# Substitutions in a nanobody against baseplate wedge protein

The target is baseplate wedge protein: MDKGISSPFVRGAQGYFKVDVGADLIKSNIAQILGTIPGERVMLPEFGCKLRNLLFEPMDTATYYLAKTYIVDAIILWEKRIYLNDVELEKDEDKGIFLVSLSWIYNETGTEESSMFLVGNMGVKINE

The starting nanobody, numbered sequentially along its chain, is: QVQLQESGGGLVQSGGSLRLSCAASRNILLLNEIGWYRQAPGNQRELVASITNDGIINYVDSVKGRFTISRDIAENTVYLQMNSLNPEDTAVYYCKGFLRIYDYERDYWGKGTQVTVSS

Backbone model:
Amino acid sequence: MDKGISSPFVRGAQGYFKVDVGADLIKSNIAQILGTIPGERVMLPEFGCKLRNLLFEPMDTATYYLAKTYIVDAIILWEKRIYLNDVELEKDEDKGIFLVSLSWIYNETGTEESSMFLVGNMGVKINE
Amino acid sequence: QVQLQESGGGLVQSGGSLRLSCAASRNILLLNEIGWYRQAPGNQRELVASITNDGIINYVDSVKGRFTISRDIAENTVYLQMNSLNPEDTAVYYCKGFLRIYDYERDYWGKGTQVTVSS
Repeated sequence: MDKGISSPFVRGAQGYFKVDVGADLIKSNIAQILGTIPGERVMLPEFGCKLRNLLFEPMDTATYYLAKTYIVDAIILWEKRIYLNDVELEKDEDKGIFLVSLSWIYNETGTEESSMFLVGNMGVKINE
Repeated sequence: QVQLQESGGGLVQSGGSLRLSCAASRNILLLNEIGWYRQAPGNQRELVASITNDGIINYVDSVKGRFTISRDIAENTVYLQMNSLNPEDTAVYYCKGFLRIYDYERDYWGKGTQVTVSS
């Protein structure tokens, strides 16, 4: 086996991950919000976002704006550490997924960040 | 939705210069690669230049040394500086973005901008 011990993150992880971990935690929490349908968590049934309920709806103008509303409301409710700048989405009908583009300011640092989230029937994946 | 819009095309004399702009509706670093393609009448669309989100640049041989791709991340814009133009460079130039998230892949195309190089 190759030395495949690729742990460059270990060297910088503890000191530098403090800042990066904050940003990574935001992305991870947003992914959890987008990937959870309300009611799926027994102990916290309000948690999540209704976006995935729209995966099988035709993407007309009304569904598009409803999807944006679901995203905005869920993030404002469940991720308080950011100021949400911008929300955009598209649906890839052939693949049955939403691509969600978010831009936000991390309140602690004032830095603007953005990421792309793939939201599908099986969950959420983050664009690294 | 990621939208790409080209500008800067036009008519220019041989030996002249043009600068194309591709404005993205989203942070261009969200795309794994973004670049320029061109299509002359009767030909297939061909790569001209591209830049990856981590800064790796590629050019087709016919434009090396004459064209320069660059980007302004804060403005979500990619540029193609085209110098020493000749009539062979006449084409519609398209901006293309490539997105990959795990096994999902998606192309985004602009509508194109005409570049015409006269003798």

All structures and binding effects here are computed, with a model scoring each interface, and none is measured.

## Arginine 26 to glutamine and tyrosine 102 to glutamate

What happens when the binder's CDR1 loop loses a positive charge and its CDR3 loop gains a negative one? The mutant is superior by the score and becomes the working design.

Gln26 gives up arginine's salt bridge to target Asp86 but still touches Glu88 and hydrogen-bonds to Ser101. Glu102 rests against target Lys125, as tyrosine did, and adds a salt bridge to it. That pairing may explain the gain, though neither substitution is tested alone.

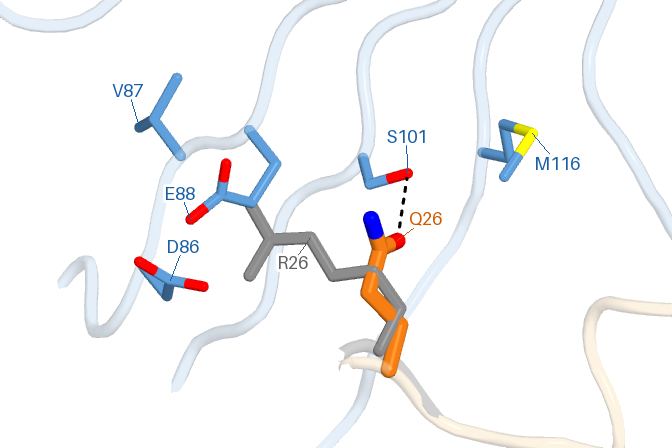
Arginine 26 (gray) to glutamine (orange), near target Asp86, Glu88 and Ser101 (blue). The close-ups each come from a single predicted structure, whose polar contacts are dashed; the discussion ignores those that don't recur across predictions.

## Isoleucine 101 to phenylalanine

How does an aromatic ring fare at this CDR3 position? It is expected to hurt greatly. Ile101 nestles among target Met116, Leu118, Lys125 and Asn127, whereas the mutant cannot be placed reliably. The ring may be too bulky for that space.

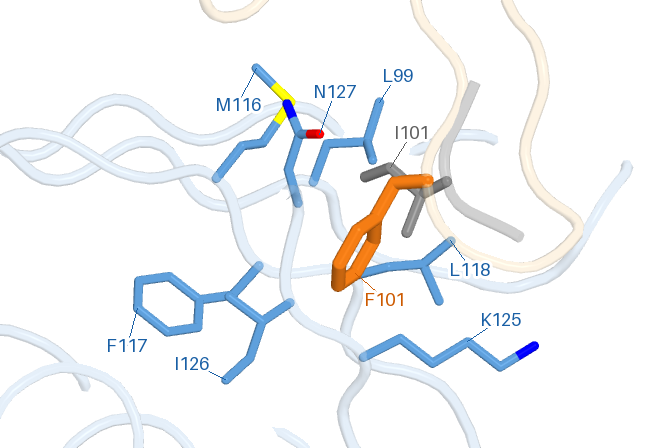
Isoleucine 101 to phenylalanine, overlaid on the earlier pose beside target Met116, Leu118 and Lys125.

## Leucine 30 to phenylalanine and isoleucine 101 to threonine

What about a ring in CDR1 with a small polar residue at 101? The pair scores as far inferior. Leu30 touches target Ser115 and Met116 and makes a backbone hydrogen bond to Asn127. Threonine may supply too little nonpolar surface at 101, but the mutant has no dependable pose, and either substitution could be responsible.

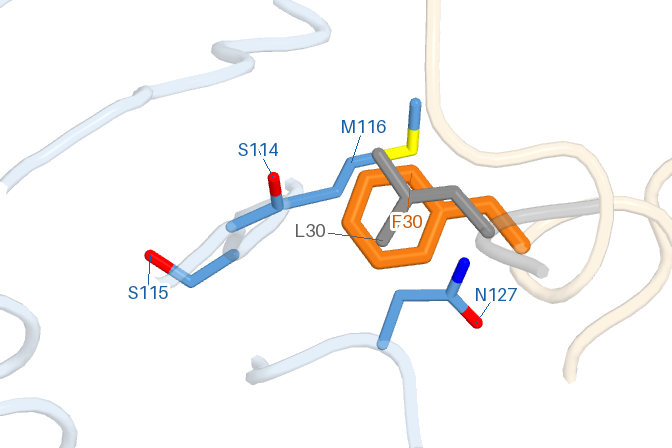
Leucine 30 to phenylalanine, near target Ser115, Met116 and Asn127.

## Leucine 99 to valine and tyrosine 104 to leucine

What follows from shrinking two CDR3 side chains? A large loss is predicted. Binder Leu99 meets the target's Leu99 and Met116, while Tyr104 hydrogen-bonds to target Asp92 and lies against Lys95, Ile97, Leu99 and Leu118. The mutant's placement is uncertain; smaller residues plausibly leave this largely hydrophobic patch underfilled.

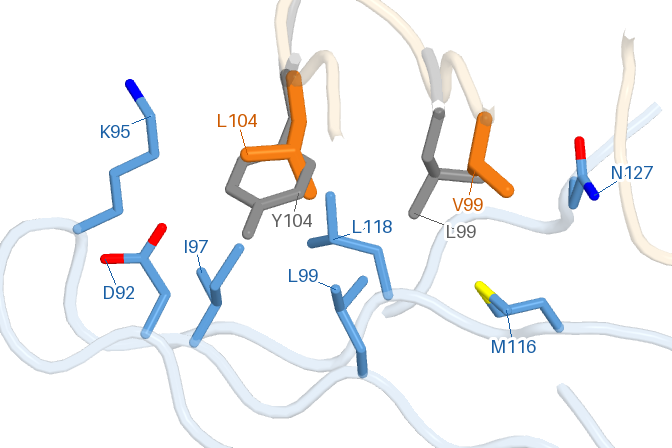
Leucine 99 to valine and tyrosine 104 to leucine, near target Asp92, Ile97, Leu99 and Met116.

## Tyrosine 108 to arginine

Does a positive charge suit the end of CDR3? By the score, this mutant is inferior. A salt bridge to target Glu90 replaces tyrosine's hydrogen bond, and binder Gln26 loses touch with target Glu88. The new charge pair apparently does not make up for what tyrosine provides.

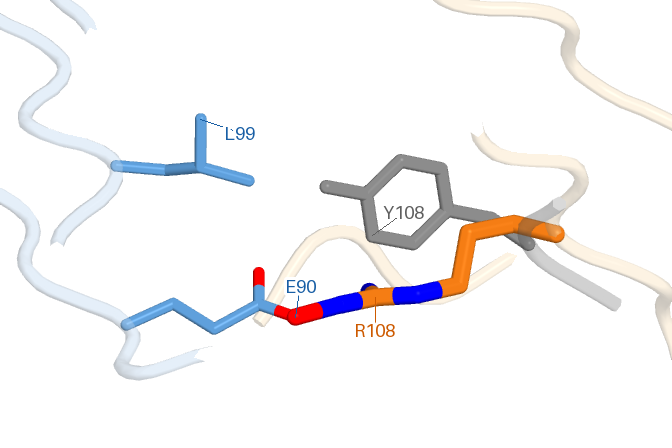
Tyrosine 108 to arginine, beside target Glu90 and Leu99.

## Tyrosine 108 to asparagine

How does a short amide do in the same place? It is expected to hurt badly. Asn108 makes no lasting target contact, and binder Leu99 parts from target Leu99. Asparagine is probably too short to reach target Glu90, as both tyrosine and arginine do.

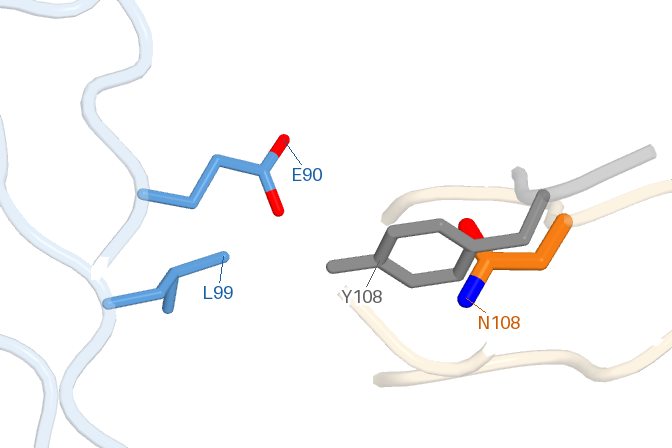
Tyrosine 108 to asparagine, with target Glu90 and Leu99.

## Leucine 30 to phenylalanine

What does the CDR1 ring do on its own? It is expected to help, and Phe30 joins the working design.

The new residue keeps leucine's contacts and also reaches target Ser114, although binder Gln26 no longer touches target Glu88. A flat ring may cover this strand more fully. The result also points to Thr101 as the likely problem in the earlier pair.

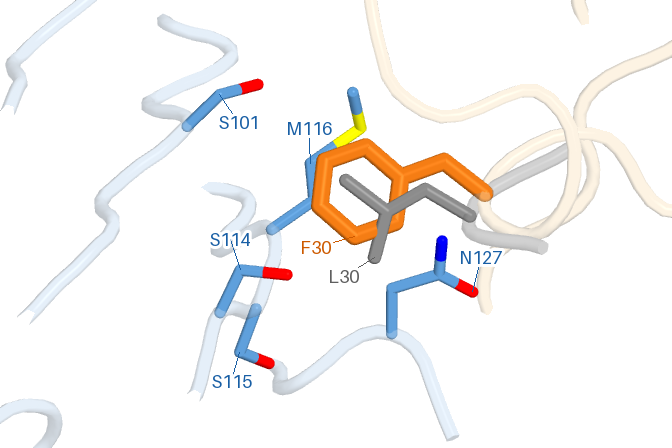
Leucine 30 to phenylalanine, alongside target Ser114, Ser115 and Met116.

## Isoleucine 101 to tyrosine

What if position 101 carries a ring with a hydroxyl? The score rates it far inferior. No trustworthy arrangement replaces isoleucine's fit against target Met116 and Leu118. As with phenylalanine, crowding is a reasonable guess.

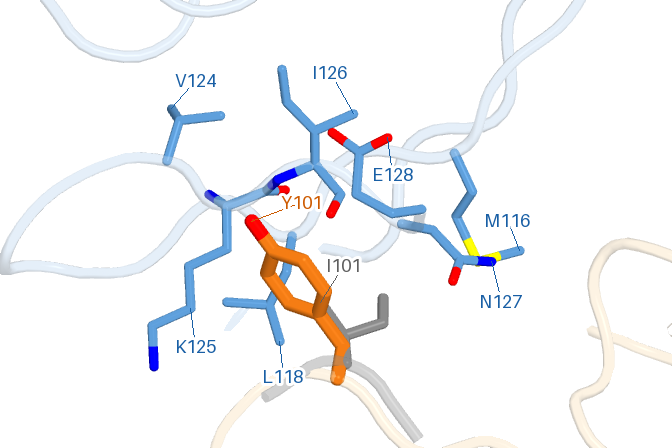
Isoleucine 101 to tyrosine, superimposed on the earlier pose near target Met116, Leu118 and Asn127.

## Asparagine 27 to lysine and isoleucine 101 to proline

How do a CDR1 lysine and a CDR3 proline fare together? They are expected to hurt severely. Asn27 only grazes target Ser114, so the well-packed Ile101 seems the greater loss, and proline could also distort the loop. The mutant yields no reliable complex, and the two effects cannot be separated.

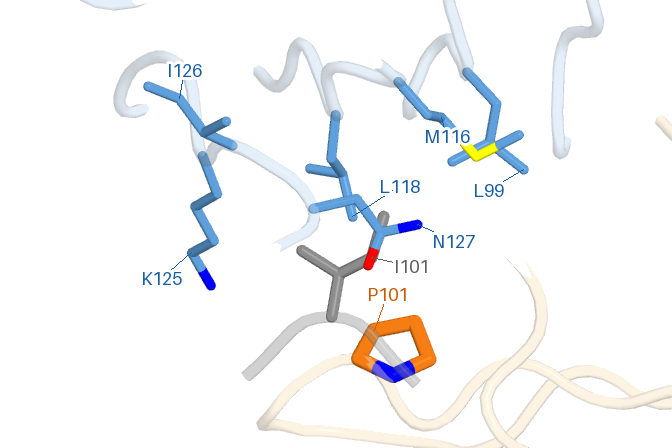
Isoleucine 101 to proline, overlaid on the earlier pose near target Met116, Leu118 and Lys125.

## Glutamate 105 to arginine and arginine 106 to glutamate

What happens when neighboring CDR3 charges trade places? The mutant is far inferior by the score. Glu105 has no stable target partner, but Arg106 forms salt bridges with target Glu90 and Asp92. Glutamate at 106 would probably repel both, though the mutant's geometry is unresolved.

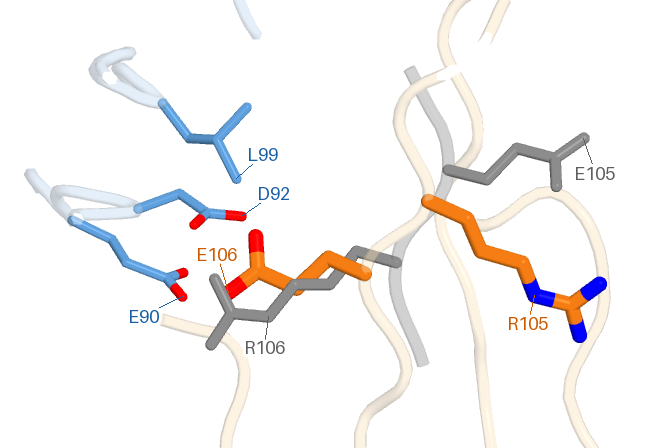
Glutamate 105 to arginine and arginine 106 to glutamate, set on the earlier pose near target Glu90 and Asp92.

## Aspartate 103 to glutamine and tyrosine 104 to glutamate

And if a negative charge moves one step along CDR3? This is expected to hurt greatly. Neutral glutamine cannot keep Asp103's salt bridge to target Lys125, and Glu104 would put an acid near target Asp92 in place of a well-packed ring. Either could explain why no convincing pose emerges.

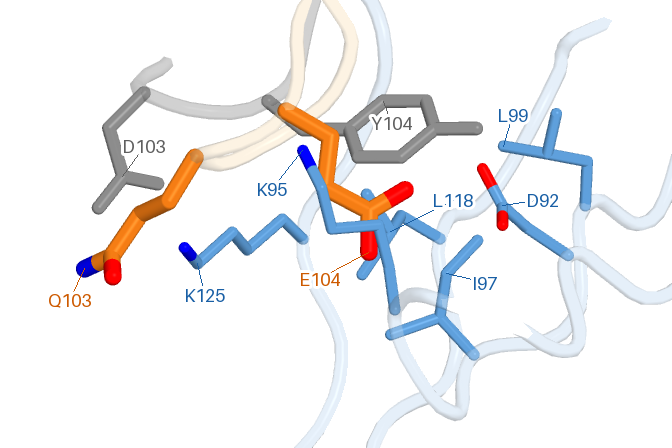
Aspartate 103 to glutamine and tyrosine 104 to glutamate, set on the earlier pose near target Asp92 and Lys125.

## Glutamate 105 to tyrosine and arginine 106 to methionine

What comes of making both positions neutral? The result scores as far inferior. Methionine cannot reproduce arginine's salt bridges to target Glu90 and Asp92, and the mutant's position is uncertain. Both mutants at this site suggest that the positive charge matters, although each also alters residue 105.

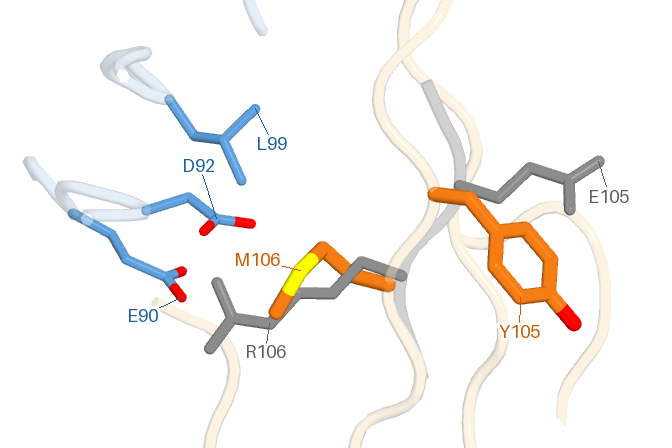
Glutamate 105 to tyrosine and arginine 106 to methionine, overlaid on the earlier pose near target Glu90 and Asp92.

## Leucine 99 to tyrosine

How does a larger residue do at binder position 99? It is expected to hurt considerably. Leucine lies against target Leu99 and Met116, but the tyrosine mutant finds no clear fit. Its size and hydroxyl may both be awkward on this nonpolar surface.

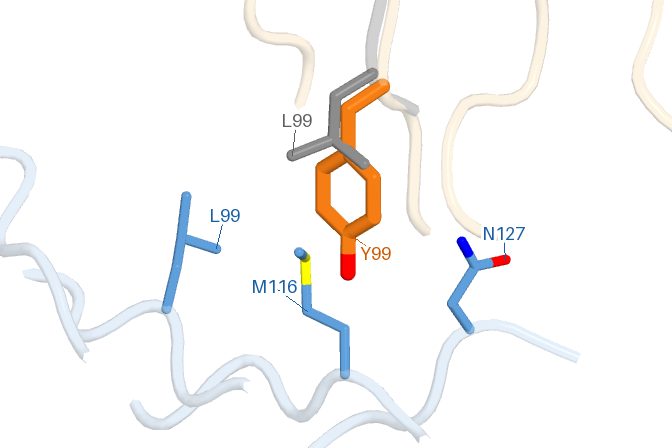
Binder leucine 99 to tyrosine, near target Leu99, Met116 and Asn127.

## Tyrosine 104 to tryptophan

What does exchanging one aromatic for another do? By the score, tryptophan is far inferior. It keeps a hydrogen bond to target Asp92 and most of the packing, but loses target Lys95.

Elsewhere, binder Ile101 and Asp103 disengage from target Lys125, and Gln26 loses its hydrogen bond to target Ser101. The larger ring may fit locally only by shifting the rest of the binder.

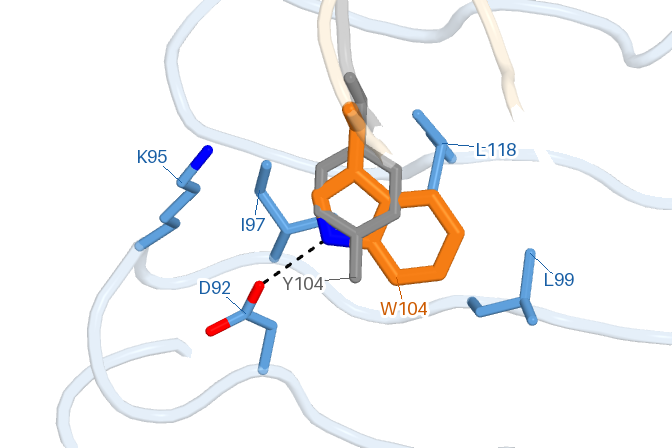
Tyrosine 104 to tryptophan, among target Asp92, Lys95, Ile97 and Leu118.

## Glutamate 102 to serine

What if position 102 becomes small and neutral? The substitution is expected to hurt sharply. Glu102 both touches target Lys125 and pairs with its charge, while the serine mutant cannot be positioned with confidence. Tyrosine offered contact without charge, so serine may fall short by offering neither.

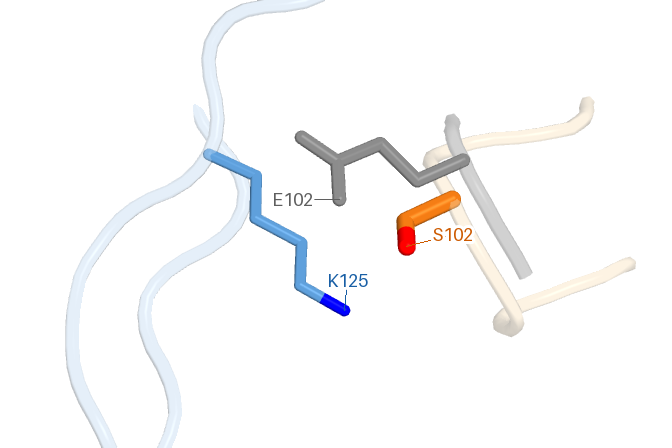
Glutamate 102 to serine, superimposed on the earlier pose beside target Lys125.

## Phenylalanine 30 to arginine

How does a charged side chain compare with the CDR1 ring? It scores as far inferior. Arg30 hydrogen-bonds to target Ser101 and Ser114 and retains the Met116 and Asn127 contacts, but no longer packs against Ser114 and Ser115. The new bonds may not repay the cost of drawing a charge out of water.

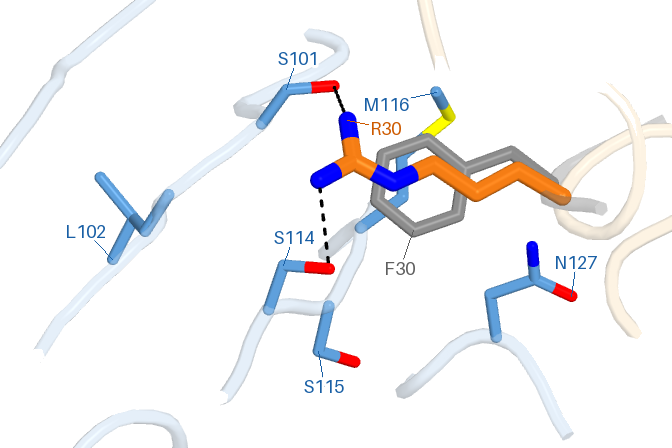
Phenylalanine 30 to arginine, near target Ser101, Ser114 and Met116.

## Phenylalanine 30 to methionine

What about a flexible nonpolar chain there? Methionine is expected to hurt. It keeps all of phenylalanine's partners and adds target Ser101, so the contacts alone do not explain the result. The ring's rigidity may matter.

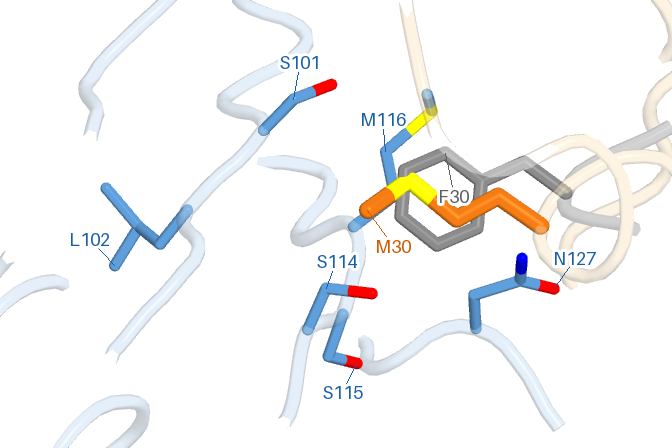
Phenylalanine 30 to methionine, near target Ser101, Ser114, Ser115 and Met116.

## The resulting design and what the predictions favor

The best design carries arginine 26 to glutamine, leucine 30 to phenylalanine and tyrosine 102 to glutamate. It is far superior to the start by the score, and its interface is predicted with moderate confidence.

Its sequence is: QVQLQESGGGLVQSGGSLRLSCAASQNILFLNEIGWYRQAPGNQRELVASITNDGIINYVDSVKGRFTISRDIAENTVYLQMNSLNPEDTAVYYCKGFLRIEDYERDYWGKGTQVTVSS

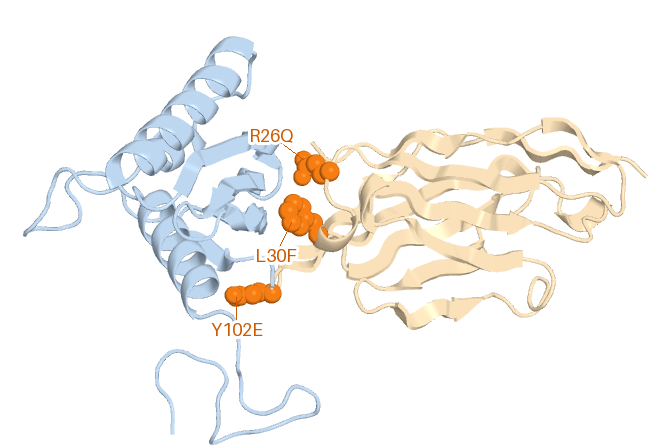
The final complex, with the target pale blue, the binder pale orange and the substituted side chains as orange spheres.

The predictions favor a binder that covers the target's strands with closely sized side chains: aliphatic Leu99 and Ile101 around target Met116, Tyr104 between target Asp92 and the hydrophobic patch, and an aromatic Phe30 along target Ser114 to Met116.

Around that core, they favor acidic Glu102 and Asp103 facing target Lys125, and basic Arg106 facing target Glu90 and Asp92. Binder Tyr108 and Gln26 add hydrogen bonds to target Glu90 and Ser101, respectively.

They disfavor larger rings at 99, 101 and 104, removal of the CDR3 charge pairs, and trading the rings at 30 or 108 for flexible or short side chains, even when the replacement gains a contact.